# Fitting a helical minibinder to a HIT domain protein

A phenylalanine, bulky and aromatic, sits beside a leucine on a helix of our target, a HIT domain-containing protein from Eubacteriales.

Target sequence: MEDIKGCYYCDQDKGFRSLLFKICDLKASSVFLCKDQTLAGRCTIMFRDHYSELFEIPKAERDEYMDDVCALAWTIKDLFGADKINYAIYGDEVTHVHYTLCPKYKGRLGWGGPFVLFPEEKDKITLTDEQYRERMELIRKAVMKKRGIGL

Starting binder, 69 residues: MTEAERELVEGFALQAQVLEEHAGSPDFDDRRAKTKAHNASKAESFSPEFREKFLPIVDERLDEIRAAR

The predicted pose of the binder on its target:
């Protein structure tokens, strides 16, 4: 799949990517920690190649991507002790296929509805550089182990 | 400590950090109880000696976070 100009992921566009820290590559995807940690463990997982829609991805690659997505979801649910994971693709502006995986916690922001995509400043939690690094390393080790990568 | 034990202890620290971030939440006590249960569950596959050594320390830290609210 060729790079597409104007794709925030393919061009490494500073807008969308400035909200993310890269954790690792899995078999069909790249995994990112969101800078917004209001709901602890929030991640983005981007399919390796540029397709605009899930149904455009060849089945074998789409199946591999879903295995990556499931491994990440399981990893962050387990590490962060989440009650549920929300899975969403919002591809209106960033068309490169990606899931946002958002851990949800009973009694906390957004429980019972869709996760809050852009929390208000009064609710927003961001971390120190060391805290980001620690979360990224824990996620990297656990998700790669679950996918059998880098043993 | 083994690699697996070290990773578990690092996970305990993450859980304490997440709990501390929500010290002002009305659901704090419920979250603390869930955190204790989660940590105990994660430790189930480890030796009794490891669990007896580390779970009380971790639970005490969670109780300290409550007391500091």
């Amino acid at each position: 799949m060729e790079d597409i100009k104007g794709c925030y992921y393919c061009d490494q566009d500073k807008g969308f990517r400035s909200l993310l820290f890269k954790i690792c590559d899995l078999k069909a995807s790249s995994v990112f920690l969101c800078k917004d940690q209001t709901l602890a463990g929030r991640c983005t997982i981007m399919f390796r190649d540029h397709y605009s829609e899930l149904f455009e991805i060849p089945k074998a690659e789409r199946d591999e991507y879903m295995d990556d997505v499931c491994a990440l979801a399981w990893t962050i649910k387990d590490l962060f002790g989440a009650d549920k994971i929300n899975y969403a693709i919002y591809g209106d502006e960033v068309t490169h296929v990606h899931y946002t995986l958002c851990p949800k916690y009973k009694g906390r922001l957004g429980w019972g509805g869709p996760f809050v995509l852009f929390p208000e400043e009064k609710d927003k939690i961001t971390l120190t550089d060391e805290q980001y690094r620690e979360r990224m390393e824990l996620i990297r080790k656990a998700v790669m182990k679950k996918r059998g990568i880098g043993l | 400590m083994t690699e697996a034990e070290r990773e578990l202890v690092e996970g305990f620290a993450l859980q304490a950090q997440v709990l501390e971030e929500h010290a002002g939440s009305p659901d704090f006590d419920d979250r603390r109880a869930k955190t204790k249960a989660h940590n105990a569950s994660k430790a189930e596959s480890f030796s009794p000696e490891f669990r007896e050594k580390f779970l009380p320390i971790v639970d005490e830290r969670l109780d300290e976070i409550r007391a500091a609210r």

Nothing here is measured in a laboratory: every structure and every outcome is computed. All edits are in the binder, and each mutant is built from and compared with the current lead, the best design so far.

## The binder's helical surfaces

What does E7Y+L14I+Q15I+H22W do in helix 1? The modelled interface deteriorates. The helix becomes more hydrophobic, but neither it nor the starting version docks reliably, so contacts cannot explain the difference.

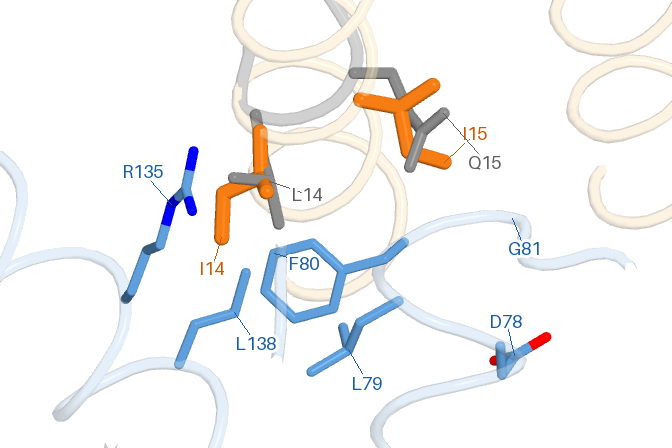
L14I+Q15I near target L79, F80 and L138, with old side chains gray, new ones orange and target residues blue. The close-ups each come from a single predicted structure, whose polar contacts are dashed; the discussion ignores those that don't recur across predictions.

How does Q17K+K34H+P56A, with an edit in each helix, fare? Predicted affinity decreases. A positive charge effectively moves from helix 2 to helix 1, and the binder's position remains uncertain.

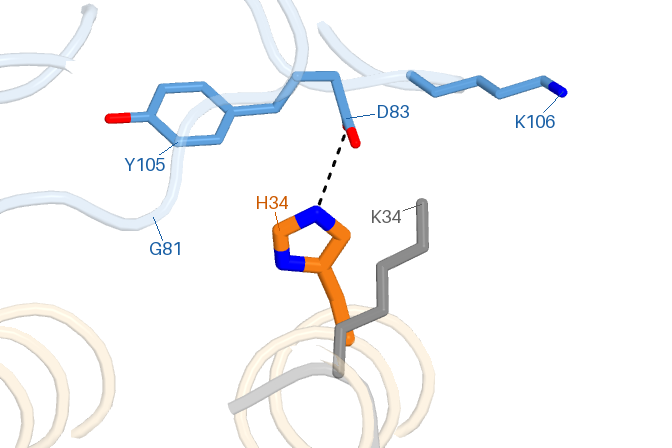
K34H near target G81, D83, Y105 and K106.

What follows from R6E+H22N+K34H+I65V? It is computed to be unfavorable. These edits span all three helices and make the binder more negative, but no dependable docking links that charge to the result.

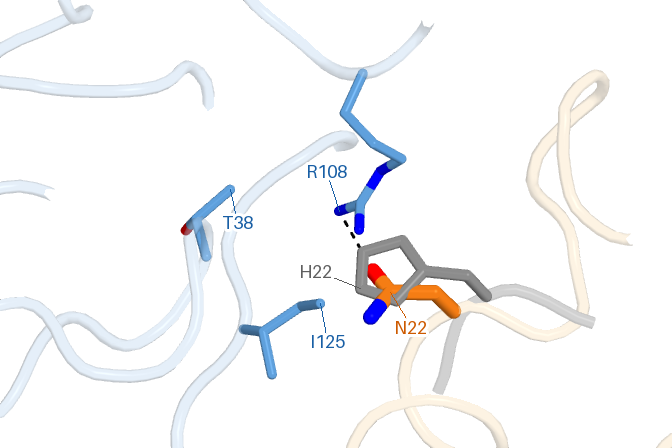
H22N near target T38, R108 and I125.

And V18M+D27S+K42N? This set is predicted to be harmful. Helix 1 gains a longer nonpolar side chain while the following loop and helix 2 lose charges, and the binder still finds no definite site.

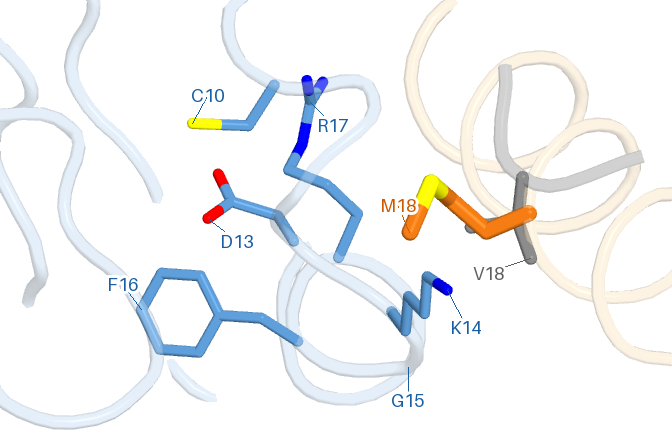
V18M near target C10, F16 and R17, with the old binder laid onto the new pose.

What is the effect of Q17S+D27N+R31I+K34R? It is predicted to destabilize the complex. Helix 2 receives a branched hydrophobic residue at 31 and an arginine at 34, neither with an identifiable partner. The starting design remains the current lead.

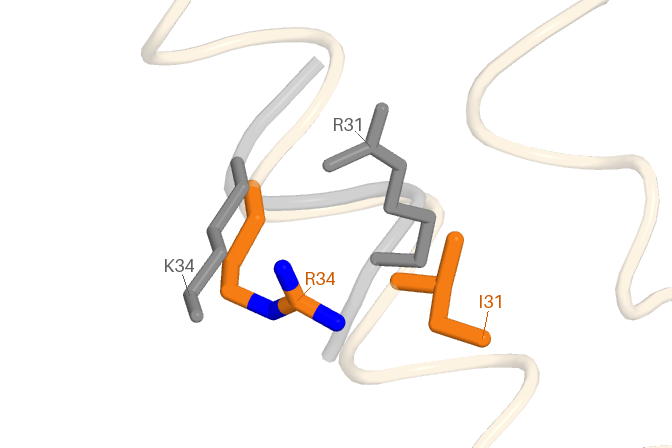
R31I+K34R, with the old binder laid onto the new pose and no target residue near enough to draw.

What happens with E7F+E10A+G11A+R31F? The modelled interface improves greatly, making this the current lead. The binder now has a defined position. On helix 1, F7 rests against target L79, L138 and K141, while A10 grazes target L138 and A11 grazes both leucines. On helix 2, F31 meets target Y105.

Replacing charges with nonpolar groups plausibly suits these leucines and the tyrosine ring, and alanine supports a helix better than glycine does. Because the edits arrive together, none can take the credit alone.

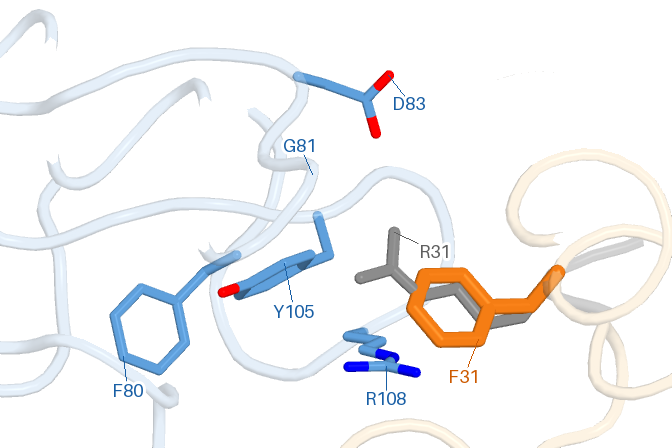
R31F near target F80, Y105 and R108.

## Around target L79, R108 and R135

Where does L14Y+Q17M+D27L+K42Y take the design? Predicted affinity decreases sharply, and the docking becomes uncertain. In the current lead, binder L14 nestles among target F80, R135 and L138, where tyrosine may be too large. Methionine cannot reproduce binder Q17's hydrogen bond to target R135, nor tyrosine the salt bridge from binder K42 to target D78.

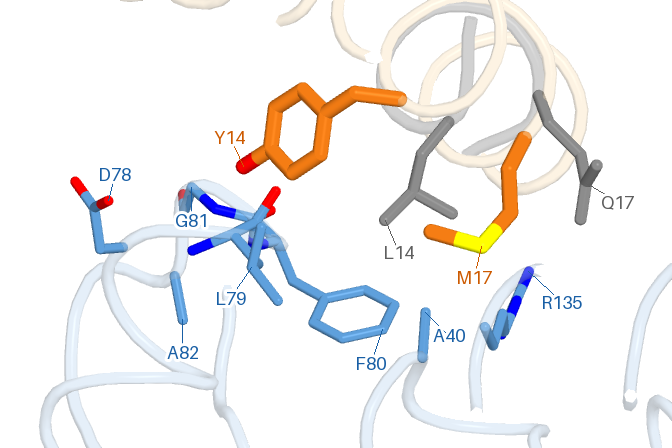
L14Y+Q17M overlaid on the earlier pose, near target L79, F80 and R135.

How about H22N+H38Y+P56A? It is computed to be highly unfavorable, leaving no clear binding mode. Beforehand, binder H22 lies against target R108 and hydrogen-bonds to it. Binder H38, on helix 2, touches target G81 and D78 and bonds to the latter's backbone, an arrangement that a longer tyrosine might spoil. Binder P56 has no lasting target contact.

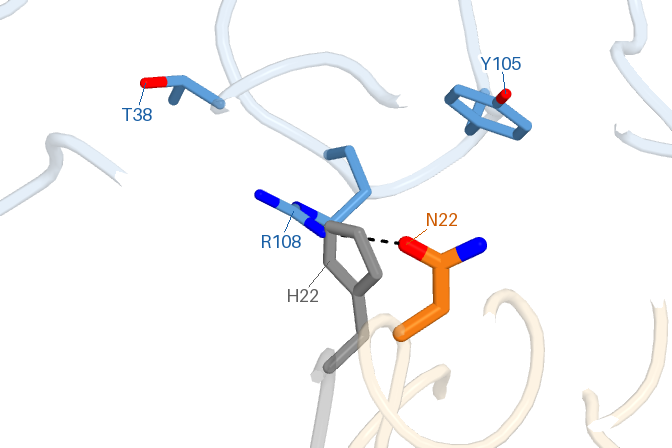
H22N near target T38, Y105 and R108.

What comes of F7E+E21L+H38N? The modelled interface deteriorates severely and loses its definition. Binder position 7 returns to a charge where its ring lay against target L79 and L138. Position 21 makes the opposite exchange, giving up the charge that paired with target R135. Either mismatch could matter, as could shortening binder H38.

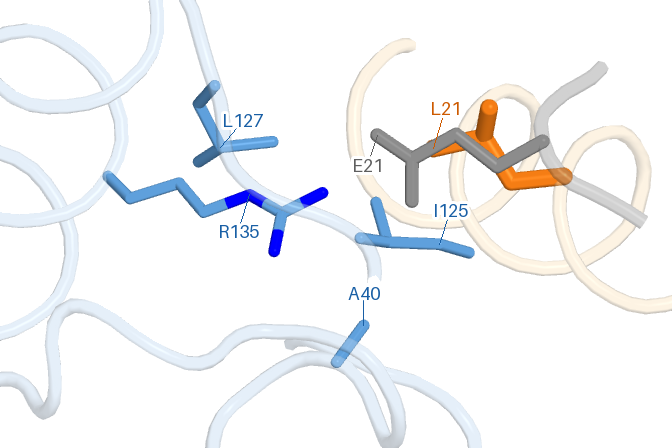
E21L near target A40, I125, L127 and R135.

What does V18Y+E21W+D27E bring? It is predicted to be very harmful, with no settled placement. Binder V18 sits against target A40, and binder E21 lies along target I125 while pairing with R135. Large rings may crowd this stretch of helix 1, and tryptophan cannot keep the salt bridge.

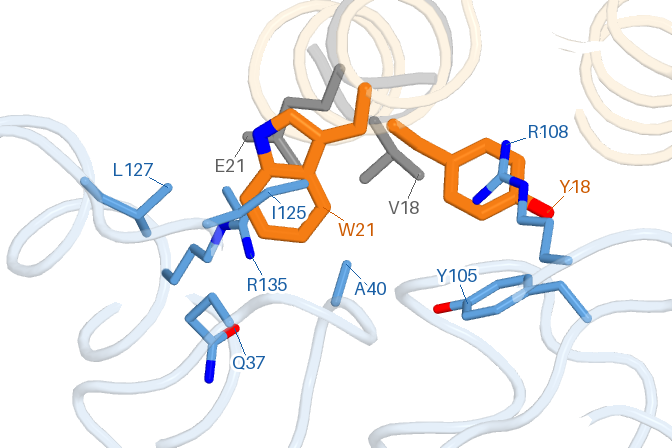
V18Y+E21W overlaid on the earlier pose, near target A40, I125 and R135.

How does the complex respond to Q15H+Q17K+E21F+K34M? These edits are predicted to destabilize it greatly, and no reliable arrangement emerges. Target R135 loses its partners, binder Q17 and E21, and would face a lysine that may repel it. Histidine may also miss the hydrogen bond from binder Q15 to the backbone of target L79.

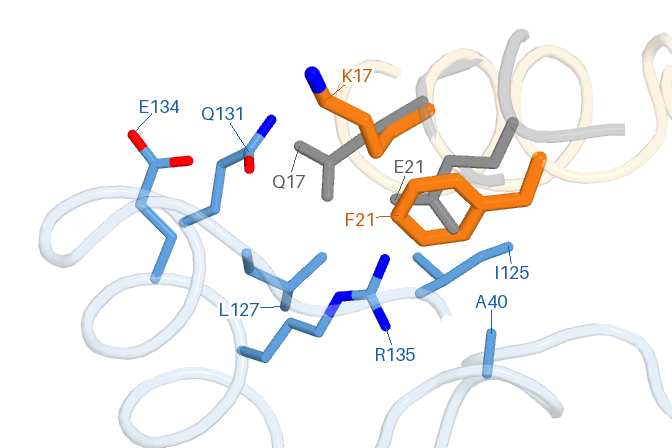
Q17K+E21F overlaid on the earlier pose, near target I125, Q131 and R135.

What about A10F+A11F+H22E+K42W? Predicted affinity decreases steeply, and the binder's location is unresolved. Its A10 and A11 only brush the target leucines, but light contact need not mean room for a ring. The mutant also replaces the binder's partners for target R108 and D78, so crowding is only one possible cause.

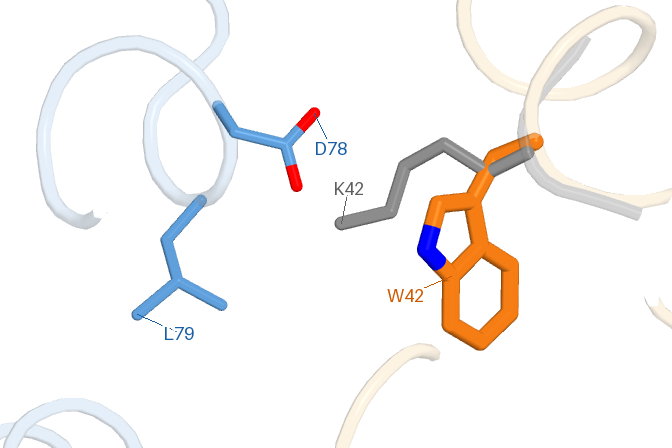
K42W overlaid on the earlier pose, near target D78 and L79.

What results from Q15M+Q17L+H22W along helix 1? The modelled interface deteriorates badly, with no trustworthy fit remaining. The original side chains hydrogen-bond to the target's L79 backbone, R135 and R108, respectively. The added hydrophobic surface seems a poor substitute for those polar links.

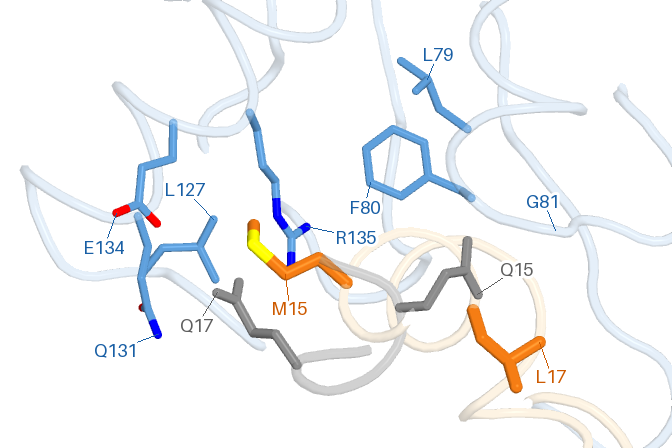
Q15M+Q17L overlaid on the earlier pose, near target L79, Q131 and R135.

## The target's loops

How does H22N+K34H+P56A compare? It is predicted to stabilize the complex greatly and becomes the current lead. Binder K34 only skimmed target K106, whereas H34 lies against target Y105 and hydrogen-bonds to the backbone of G81, both roles suited to a polar ring. Binder N22 keeps a hydrogen bond to target R108 without histidine's packing, and binder A56 has no steady partner.

Contacts shift elsewhere too. Binder E3 pairs with target K145, and binder A11 settles onto target L79. Binder F7 trades target L138 and K141 for D78, while binder Q17 leaves target Q131.

H22N+P56A also appeared alongside H38Y, so the contrast suggests a benefit from H34, a cost from Y38, or both. Context probably matters, since the mutants that carried K34H in the starting design fell behind it.

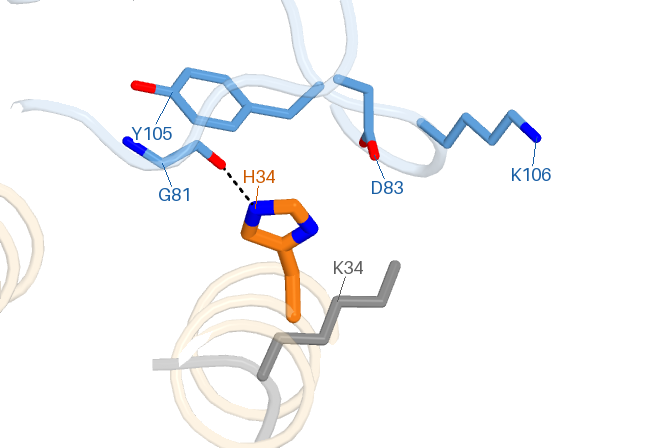
K34H near target G81, D83, Y105 and K106.

What does A13K+S25K+S41E do? It is predicted to be helpful and is carried forward as the current lead. In the binder's loop, S25 scarcely reached target R108, but the longer K25 runs along target I125 and hydrogen-bonds to the backbone of D123. Lysine offers both a hydrocarbon stem and a polar tip. Binder D27 also gains packing against target L109. Binder K13 and E41 make no persistent contact, which points toward K25 without isolating it.

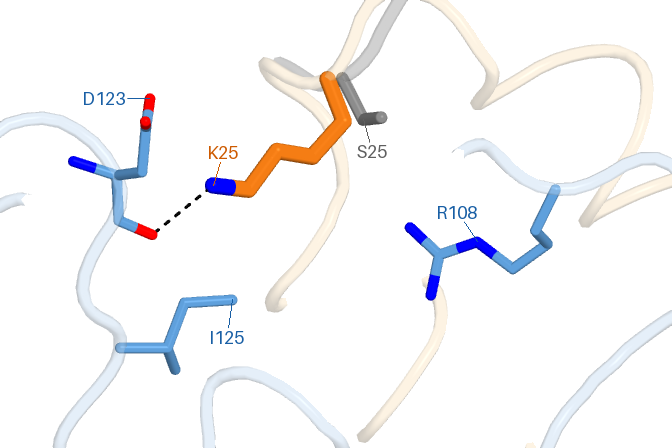
S25K near target R108, D123 and I125.

## Helix 1 and its neighbors

What is the outcome of Q15I+F31N+K42Q? It is computed to be strongly unfavorable, and the docking is no longer dependable. Binder Q15 touches target F80 and bonds to the L79 backbone, a bond that isoleucine's side chain cannot make. Binder F31 lies against target Y105 and R108, which a small asparagine would probably cover poorly. Binder K42 by now only grazes target D78.

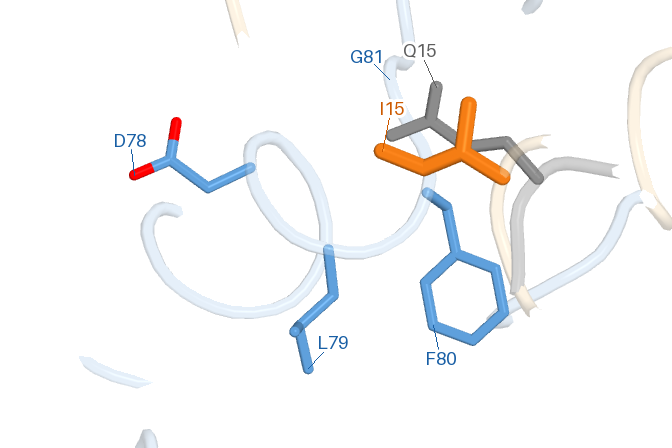
Q15I near target D78, L79, F80 and G81.

And A10T+E21Y+D27S? Predicted affinity decreases greatly, with no firm placement. Binder E21 forms a salt bridge with target R135. Binder D27 forms another with target R108 and bonds to the L109 backbone. Removing both acids plausibly leaves those arginines unpaired, although threonine could also weaken helix 1.

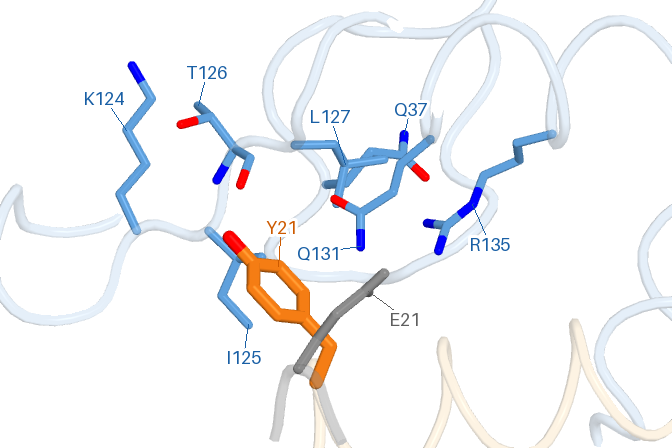
E21Y overlaid on the earlier pose, near target I125, L127 and R135.

How does E3L+A10Y+L14P turn out? The modelled interface deteriorates drastically and becomes ill defined. Binder L14 fits among target L79, F80, R135 and L138, and proline likely both removes that packing and distorts the helix. Binder E3's salt bridge to target K145 is also lost, and tyrosine may crowd target L138.

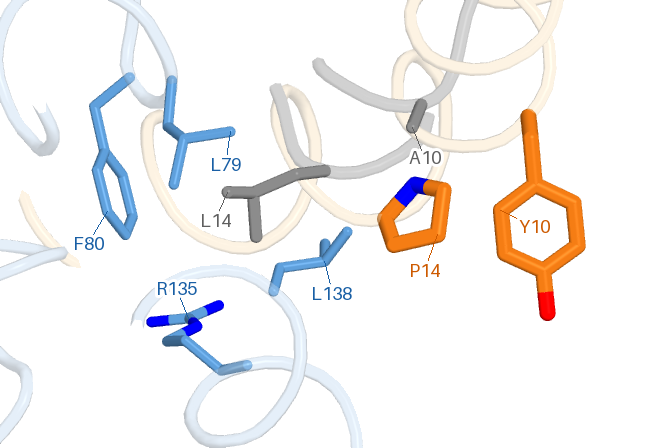
A10Y+L14P overlaid on the earlier pose, near target L79, F80, R135 and L138.

What happens with E3W+A11V+Q15V+Q17H? It is predicted to be very harmful, leaving the binder's position in doubt. The edits remove the side chains that pair with target K145 and bond to the target's L79 backbone. Valine also favors helices less than alanine and may fit poorly where binder A11 meets target L79. Binder Q17 has only glancing contacts to lose.

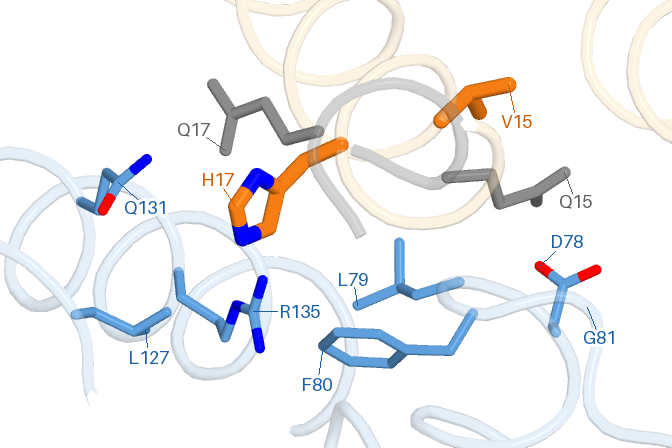
Q15V+Q17H near target L79, F80, Q131 and R135.

## The whole interface

The best design overall carries E7F+E10A+G11A+A13K+H22N+S25K+R31F+K34H+S41E+P56A. Its modelled interface is well defined and greatly improved over the start.

Final sequence: MTEAERFLVAAFKLQAQVLEENAGKPDFDDFRAHTKAHNAEKAESFSPEFREKFLAIVDERLDEIRAAR

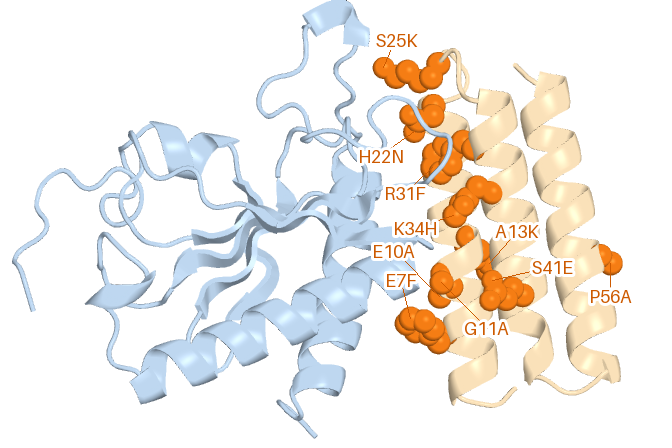
The final complex, with the target pale blue, the binder pale orange and side chains that differ from the start as orange spheres.

The predictions favor a nonpolar stripe on binder helix 1, made of F7, a small A11, L14 and V18, against the target surface formed by L79, F80, L138 and A40. On helix 2, they favor an aromatic F31 and a polar H34 ring against target Y105, with binder H38 kept beside target G81.

Around that center, the favored binder has acids at 3, 21 and 27, facing target K145, R135 and R108, respectively. It also has hydrogen-bonding side chains at 15, 22 and 25, reaching the target's L79 backbone, R108 and the D123 backbone.

The predictions argue against large rings at binder positions 10, 11, 18 and 21, proline at 14, a nonpolar residue at 15, and removal of the paired acids. Each warning rests on combined edits, so the cost at any single position remains an inference.